# Nanobody variants against an ASCH domain-containing protein

The target was an ASCH domain-containing protein.

Target sequence: MKSIKFRENLSKLILQGEKDTTWRLFDDKDLTEGDVLNFLVWETGEEFATAKIIDVKETTFQNLTEEDWAGHEKFVSDEEMYKRYTEYYKREVTPDTKVKIIKFELV

Starting nanobody, numbered sequentially along the chain: QVQLVESGGGSVQAGGSLRLSCAASGSTIRNYSMGWYRQAPGKQRELVAAISSIGVALYADFVKGRFTISRDNAKNTVYLQMNSLKPEDTAVYYCKALRVNALRDGRRYKYWGQGTQVTVSS

Here is the predicted structure of the unmutated complex.
Amino acid sequence: MKSIKFRENLSKLILQGEKDTTWRLFDDKDLTEGDVLNFLVWETGEEFATAKIIDVKETTFQNLTEEDWAGHEKFVSDEEMYKRYTEYYKREVTPDTKVKIIKFELV
Amino acid sequence: QVQLVESGGGSVQAGGSLRLSCAASGSTIRNYSMGWYRQAPGKQRELVAAISSIGVALYADFVKGRFTISRDNAKNTVYLQMNSLKPEDTAVYYCKALRVNALRDGRRYKYWGQGTQVTVSS
């Protein structure tokens, strides 16, 4: 079973039903509609939920739509967003970087 | 379909403790993510603690280790143990249930209790 980690603050949003979308760059797990995932708390490694992927879309940061943002956390600015993703993936992230938009539901 | 009834609220002096209970009926809570929220007069409702269907607890930063959420699926009840209470904890506390096994049509079933008052005097 594939696993995705979320920072504790995002894990809280998922448990509250406020976050149902995650964005993935450089997807090395081949996340696909119908996949059942273990959700782990980043800080502790503890599994906190199981989820099913209900929709997958590919786009770029510069082409993100309102629908892509629905159910996803906001950033203070685009610059902060690119900085956070660059730090997370340890690779350059720009407006042209491909983004996999993943909608999920807890199971 | 799920009814939630909070209890255990009341008045306590600062430094005291209270234990809140949320009794569920109409369905087992086994397949629900459960949470405690609070709302002080003039403020927005805020998350205090959440506990996943598999028992993993997460807390708001302001809790700072003072509160513990737990669930007892056999009693169909969720608890909030509140220690080291402060006047700023004064609020109506609400229980929330969120179904984890949603239908494919995208509906998410969430249910709220009516709340229990907690008053902490200095």

The structures and effects on binding described here are a prediction model's best guesses, and none was measured.

## 1. L58R

Leu58, in the nanobody's CDR2, lay against the target's helical residues Glu8, Ser11, Lys12 and Leu15. Changing it to arginine was predicted to impair binding severely, and the starting design remained the incumbent. The variant could not be placed reliably on the target. A long, charged side chain probably made a poor substitute for leucine between target Leu15 and the positively charged Lys12.

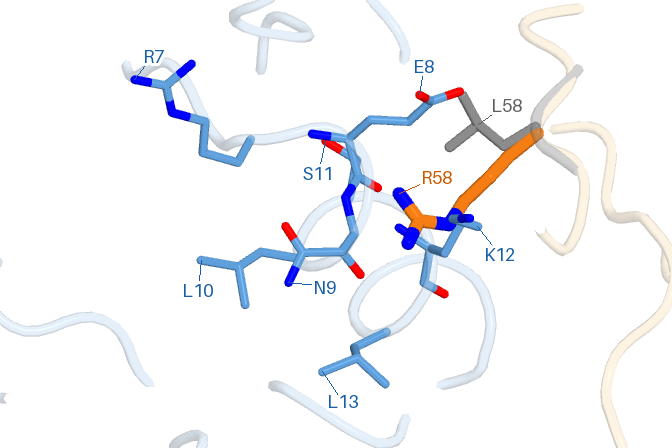
L58R laid onto the earlier pose near target Glu8, Ser11 and Lys12, with the old side chain gray, the new one orange and target residues blue. Here and below, any dashes link polar atoms that lie close in one sampled model; the text counts only contacts that most of the models share.

## 2. V56N

Val56, also in CDR2, touched the target's Glu46 and Phe48. With asparagine there, the variant scored below the incumbent and was dropped. Its position on the target was uncertain, but a polar amide was presumably a worse partner than valine for the phenylalanine ring.

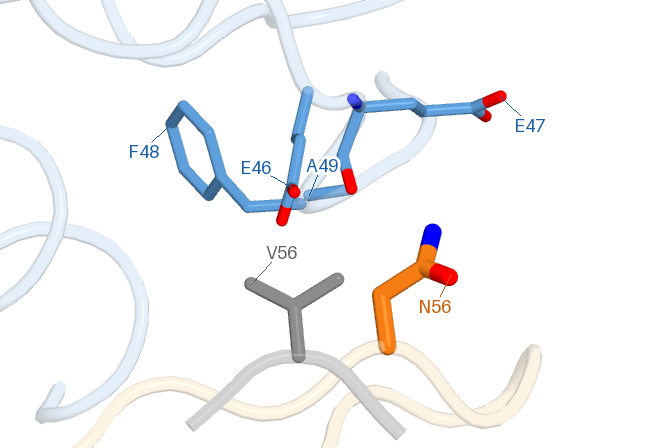
V56N with target Glu46, Glu47, Phe48 and Ala49.

## 3. V100L

In CDR3, Val100 rested on the target's last two residues, Leu106 and Val107, and shared a main-chain hydrogen bond with Val107. Leucine was predicted to improve binding, and this variant became the incumbent. Leu100 kept both nonpolar contacts but lost the hydrogen bond, while the nanobody's Lys110 gained a contact with target Gly17. The longer side chain may have fitted this hydrophobic end of the target better, letting the loop settle differently.

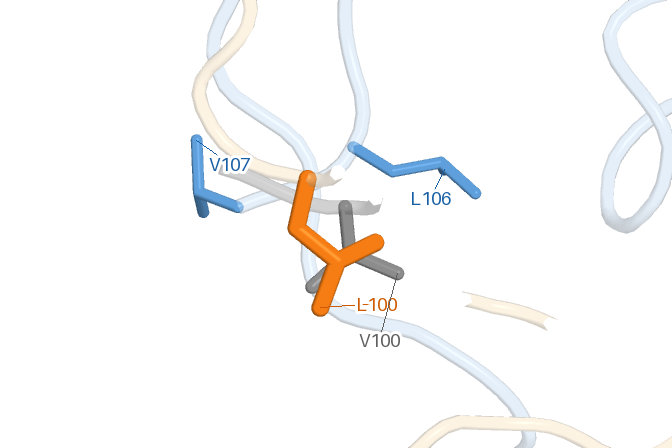
V100L beside target Leu106 and Val107.

## 4. L58Q

This change put glutamine in place of the CDR2 leucine that covered target Glu8, Ser11, Lys12 and Leu15. The variant scored far below the incumbent and was discarded. As with arginine, no dependable binding mode emerged. Glutamine is neutral, so charge repulsion could not explain both results; losing leucine's branched, nonpolar surface was the likelier common cause.

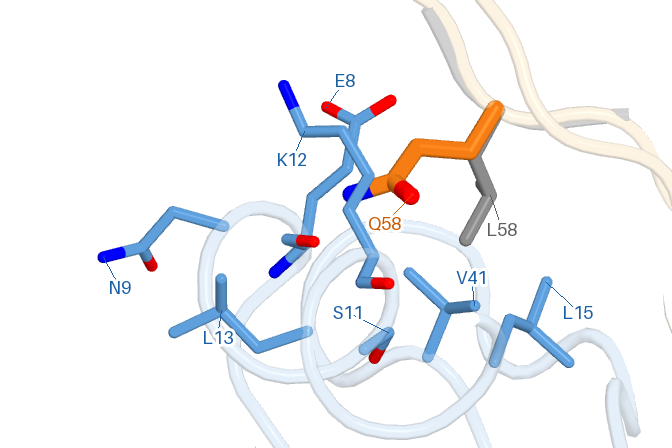
L58Q laid onto the earlier pose near target Glu8, Ser11, Lys12 and Leu15.

## 5. A50Y

Ala50 of CDR2 sat against the target's Leu15 and Gln16. Tyrosine was predicted to impair binding greatly, so alanine stayed. The model found no convincing arrangement of the complex. Where a methyl group already reached the target helix, an aromatic ring probably had no room.

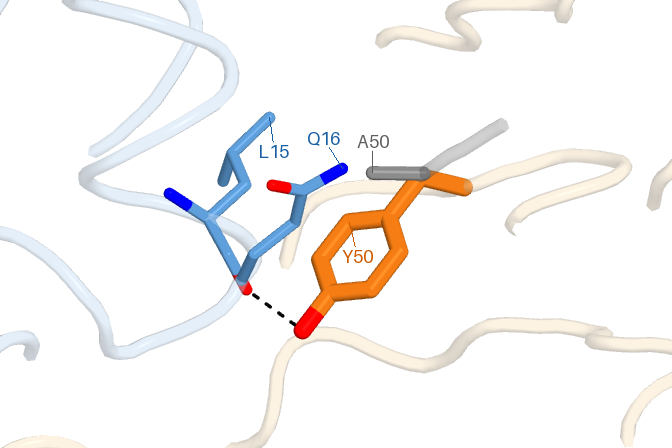
A50Y next to target Leu15 and Gln16.

## 6. N101S

Asn101 in CDR3 touched target Val107 and made a main-chain hydrogen bond with target Leu106. The serine variant scored below the incumbent and was not kept. Ser101 preserved that bond and added a contact and a hydrogen bond with target Glu105, but it no longer reached Val107. The new polar interaction apparently did not repay the lost packing.

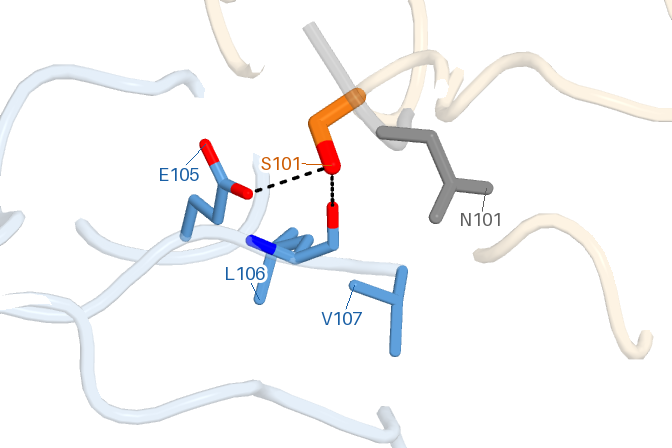
N101S with target Glu105, Leu106 and Val107.

## 7. S33V

Ser33, in CDR1, was hydrogen-bonded to the backbone of target Leu15. Replacing it with valine was predicted to improve binding, giving a new incumbent that carried both S33V and V100L. Val33 traded the hydrogen bond for nonpolar contact with Leu15. Two CDR2 contacts lapsed, Ser52 with target Leu15 and Leu58 with target Glu8, so covering the target's leucine with a small hydrophobic group seemed to outweigh several losses.

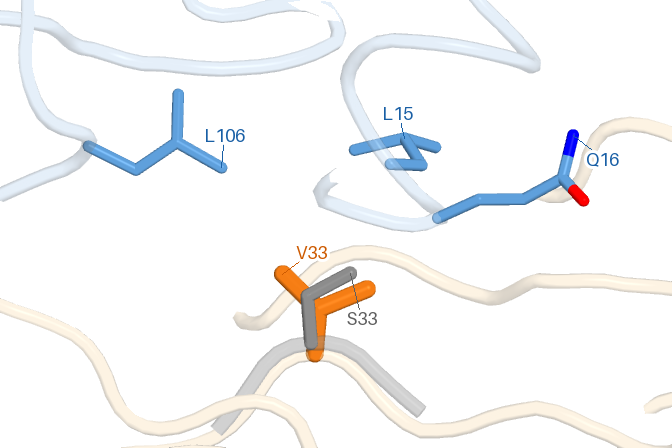
S33V with target Leu15, Gln16 and Leu106.

## 8. L103S

The CDR3 residue Leu103 leaned on the target's Ile54 and Glu105, and its backbone hydrogen-bonded to Glu105. Serine put the variant far below the incumbent, and leucine was retained. Ser103 had no lasting contact with the target. The nanobody also lost Asn101's contact with target Val107 and Lys110's hydrogen bond to the target Gly17 backbone, suggesting that the leucine had helped anchor the whole loop.

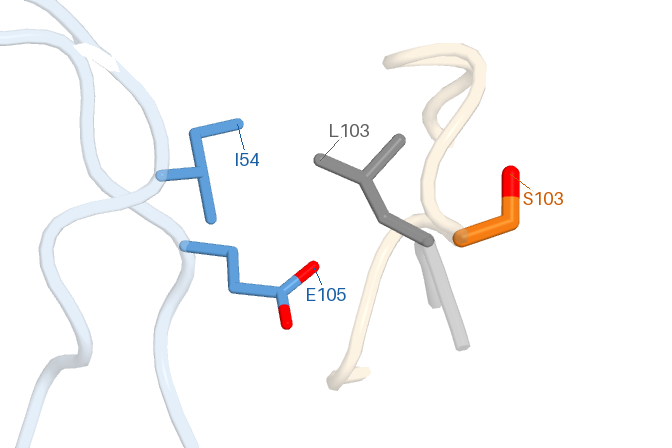
L103S near the target's Ile54 and Glu105.

## 9. A102P

Ala102, its neighbor in CDR3, formed a hydrogen bond from its backbone to target Glu105. For proline, the prediction was a large impairment of binding, and the incumbent stood. Pro102 still touched Glu105, but the hydrogen bond was gone, as were the nanobody Lys110's interactions with target Gly17 and its salt bridge to Glu18. Proline has no amide hydrogen to donate and restricts the backbone, either of which could have unsettled the loop.

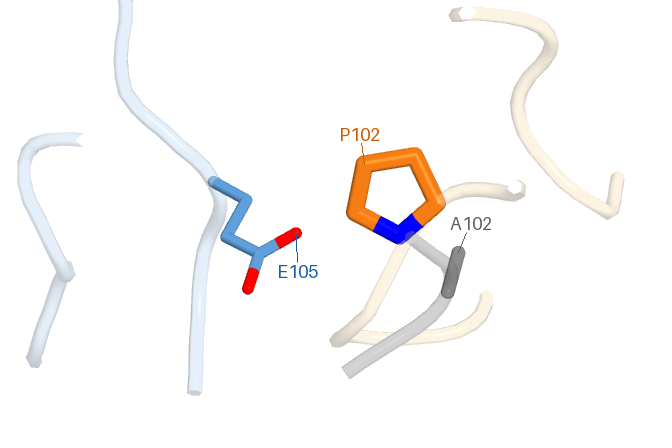
A102P beside target Glu105.

## 10. R108N

Arg108 of CDR3 had no persistent target contact in the incumbent. The asparagine variant scored about level with it and was not adopted. Asn108 did not engage the target either, which probably explains why removing a positive charge mattered so little.

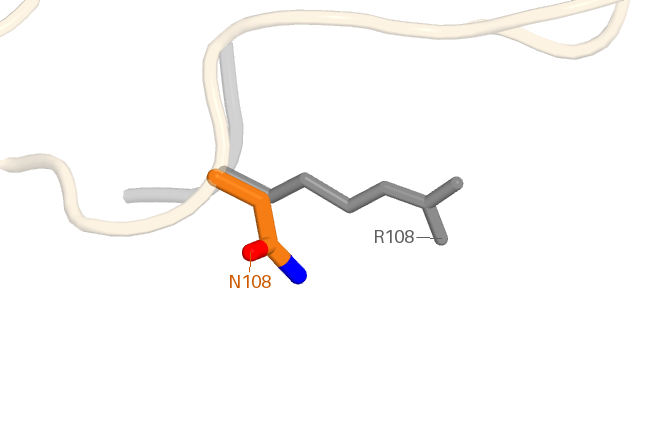
R108N, with no target residue close enough to be drawn.

## 11. L58M

At this stage, Leu58 in CDR2 contacted target Ser11, Lys12 and Leu15. Methionine was predicted to impair binding sharply and was rejected. Met58 kept all three contacts and also reached target Phe48, although the salt bridge from the nanobody's Lys110 to target Glu18 disappeared. The local contacts did not explain so large a drop. Taken with arginine and glutamine, the result suggested that leucine's shape mattered as well as its hydrophobicity.

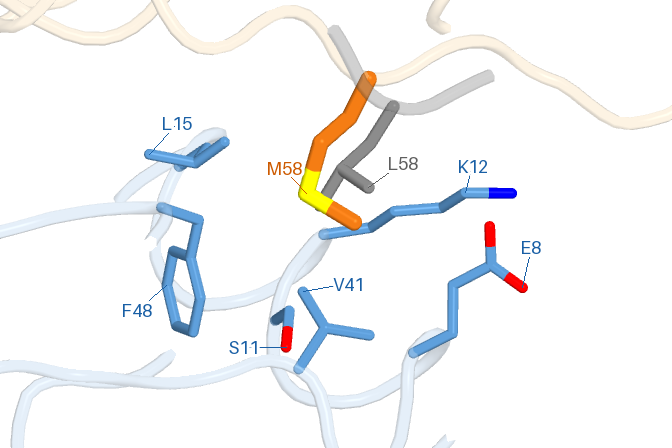
L58M among target Ser11, Lys12, Leu15 and Phe48.

## 12. Y59W

Tyr59 in CDR2 used its backbone to hydrogen-bond with target Lys12. Tryptophan left predicted binding essentially unchanged, and the incumbent kept its tyrosine. Trp59 made the same bond, as might be expected of an interaction that did not involve the ring.

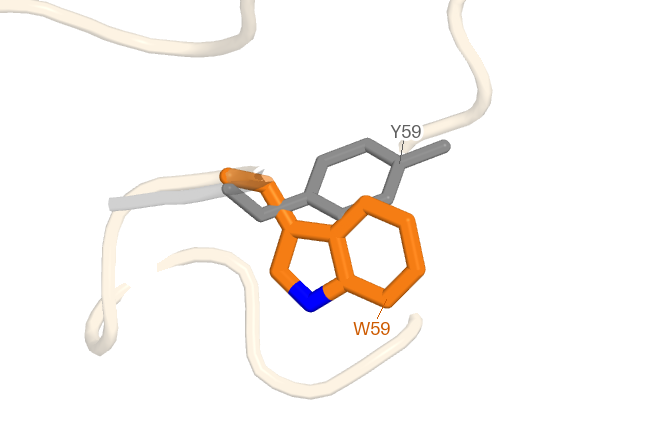
Y59W, with no target residue near enough to be shown.

## 13. S52N

Ser52 of CDR2 only grazed the target's Leu15 and Phe48. The asparagine variant fell far below the incumbent and was set aside. It yielded no trustworthy pose, so the cause was uncertain, but a larger polar group may not have fitted beside those two hydrophobic residues. Light contact did not necessarily mean spare room.

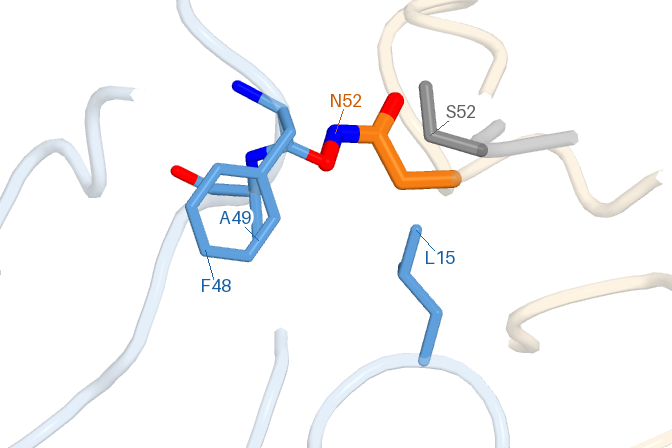
S52N near target Leu15, Phe48 and Ala49.

## 14. A102I

Here isoleucine replaced the CDR3 alanine whose backbone bonded to target Glu105. The change was predicted to impair binding and was not carried forward. Ile102 kept the bond and lay against target Asp20 and Glu105, while the nanobody's Ile54 and Leu98 picked up target Phe48 and Gln16, respectively. However, Asn101 lost its hold on target Leu106 and Val107, and Lys110 lost its bond to target Gly17. Like proline, a bulky branched residue seemed to disturb the surrounding loop.

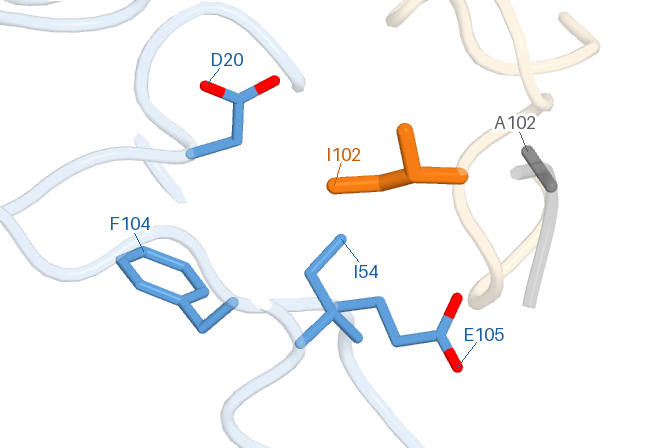
A102I, with the old binder laid onto the new pose, near target Asp20, Ile54, Phe104 and Glu105.

## 15. I54A

The nanobody's Ile54, in CDR2, made only glancing contact with target Glu47. Trimmed to alanine, the variant scored about the same as the incumbent, which stayed in place. Ala54 made no consistent target contact, implying that the isoleucine had contributed little.

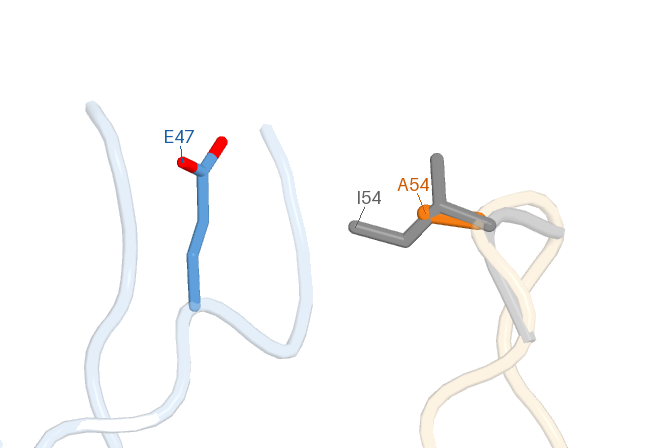
I54A near target Glu47.

## 16. R104N

Arg104 in CDR3 just brushed target Glu105. Asparagine made no appreciable difference to predicted binding and was not taken up. Asn104 had no stable contact with the target. Despite their opposite charges, the arginine and glutamate had apparently not formed an important pair.

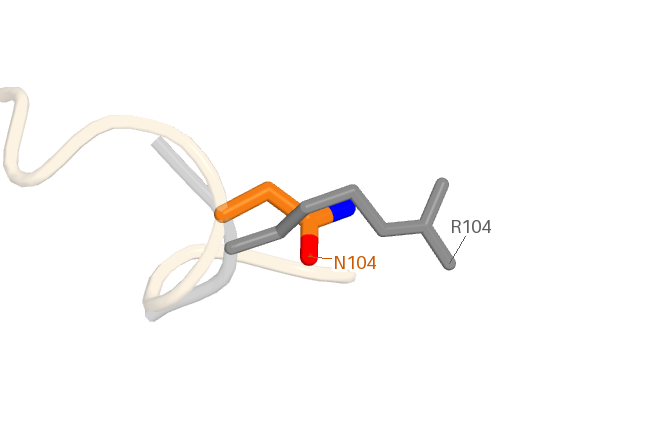
R104N, with no target residue within drawing range.

## 17. I54K

Lysine now replaced the CDR2 isoleucine that skimmed target Glu47. This variant scored above the incumbent and took its place, adding I54K to the two earlier changes. Lys54 formed a salt bridge with Glu47, lay along both Glu47 and Ala49, and hydrogen-bonded to target Thr50. The nanobody's Ser52 and Leu58 regained their contacts with target Leu15 and Glu8, although Ala102 lost its bond to target Glu105. Since alanine had been neutral, the gain probably came from lysine's reach and charge rather than from removing isoleucine.

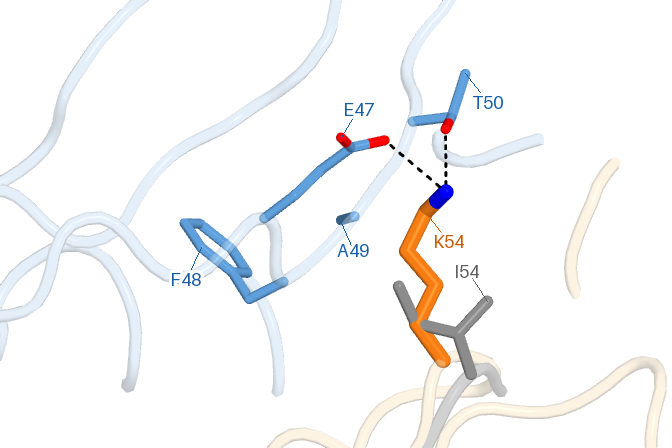
I54K with target Glu47, Phe48, Ala49 and Thr50.

## 18. V56I

Val56 in CDR2 still rested against target Glu46 and Phe48. Isoleucine was predicted to impair binding, so valine stayed. Ile56 touched the same two residues, while the nanobody's Leu58 lost contact with target Glu8. The extra carbon may have nudged CDR2 out of position, though the contacts gave little to go on.

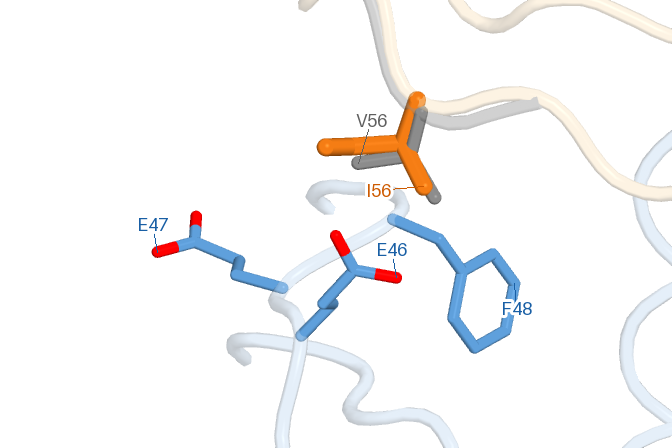
V56I beside target Glu46, Glu47 and Phe48.

## The best design and the target's preferences

The best design was variant 17, carrying S33V, I54K and V100L. It scored far above the starting nanobody, with a confidently predicted interface.

Final sequence: QVQLVESGGGSVQAGGSLRLSCAASGSTIRNYVMGWYRQAPGKQRELVAAISSKGVALYADFVKGRFTISRDNAKNTVYLQMNSLKPEDTAVYYCKALRLNALRDGRRYKYWGQGTQVTVSS

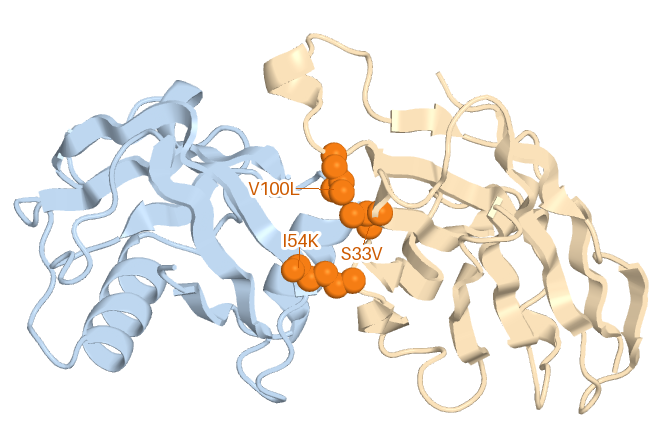
The final complex, with the target pale blue, the nanobody pale orange and the side chains that differ from the start as orange spheres.

The predictions favored compact side chains around the target's Leu15 and Phe48. On the nanobody, that meant nonpolar Val33, small residues at 50 and 52, valine at 56 and, emphatically, leucine at 58. Beside this patch, target Glu47 and Thr50 suited a long, positively charged residue at nanobody position 54. Framework residues Tyr37, Leu47 and Asp61 also met the target's Lys12 or Gln16, but were never varied.

At the target's C-terminal end, the predictions favored a CDR3 with leucines at 100 and 103, asparagine at 101 and alanine at 102. That loop lay along target Glu105 to Val107, while its Lys110 reached target Gly17 and Glu18. Nanobody positions 59, 104 and 108 were indifferent to the one change tried at each.

The changes to avoid, on these predictions, were added bulk at nanobody positions 50, 52, 56 and 102, proline at 102, serine at 101, and polar replacements at 56, 58 and 103. Even the conservative L58M and V56I scored below the incumbent, so exact fit appeared to matter as much as general chemistry.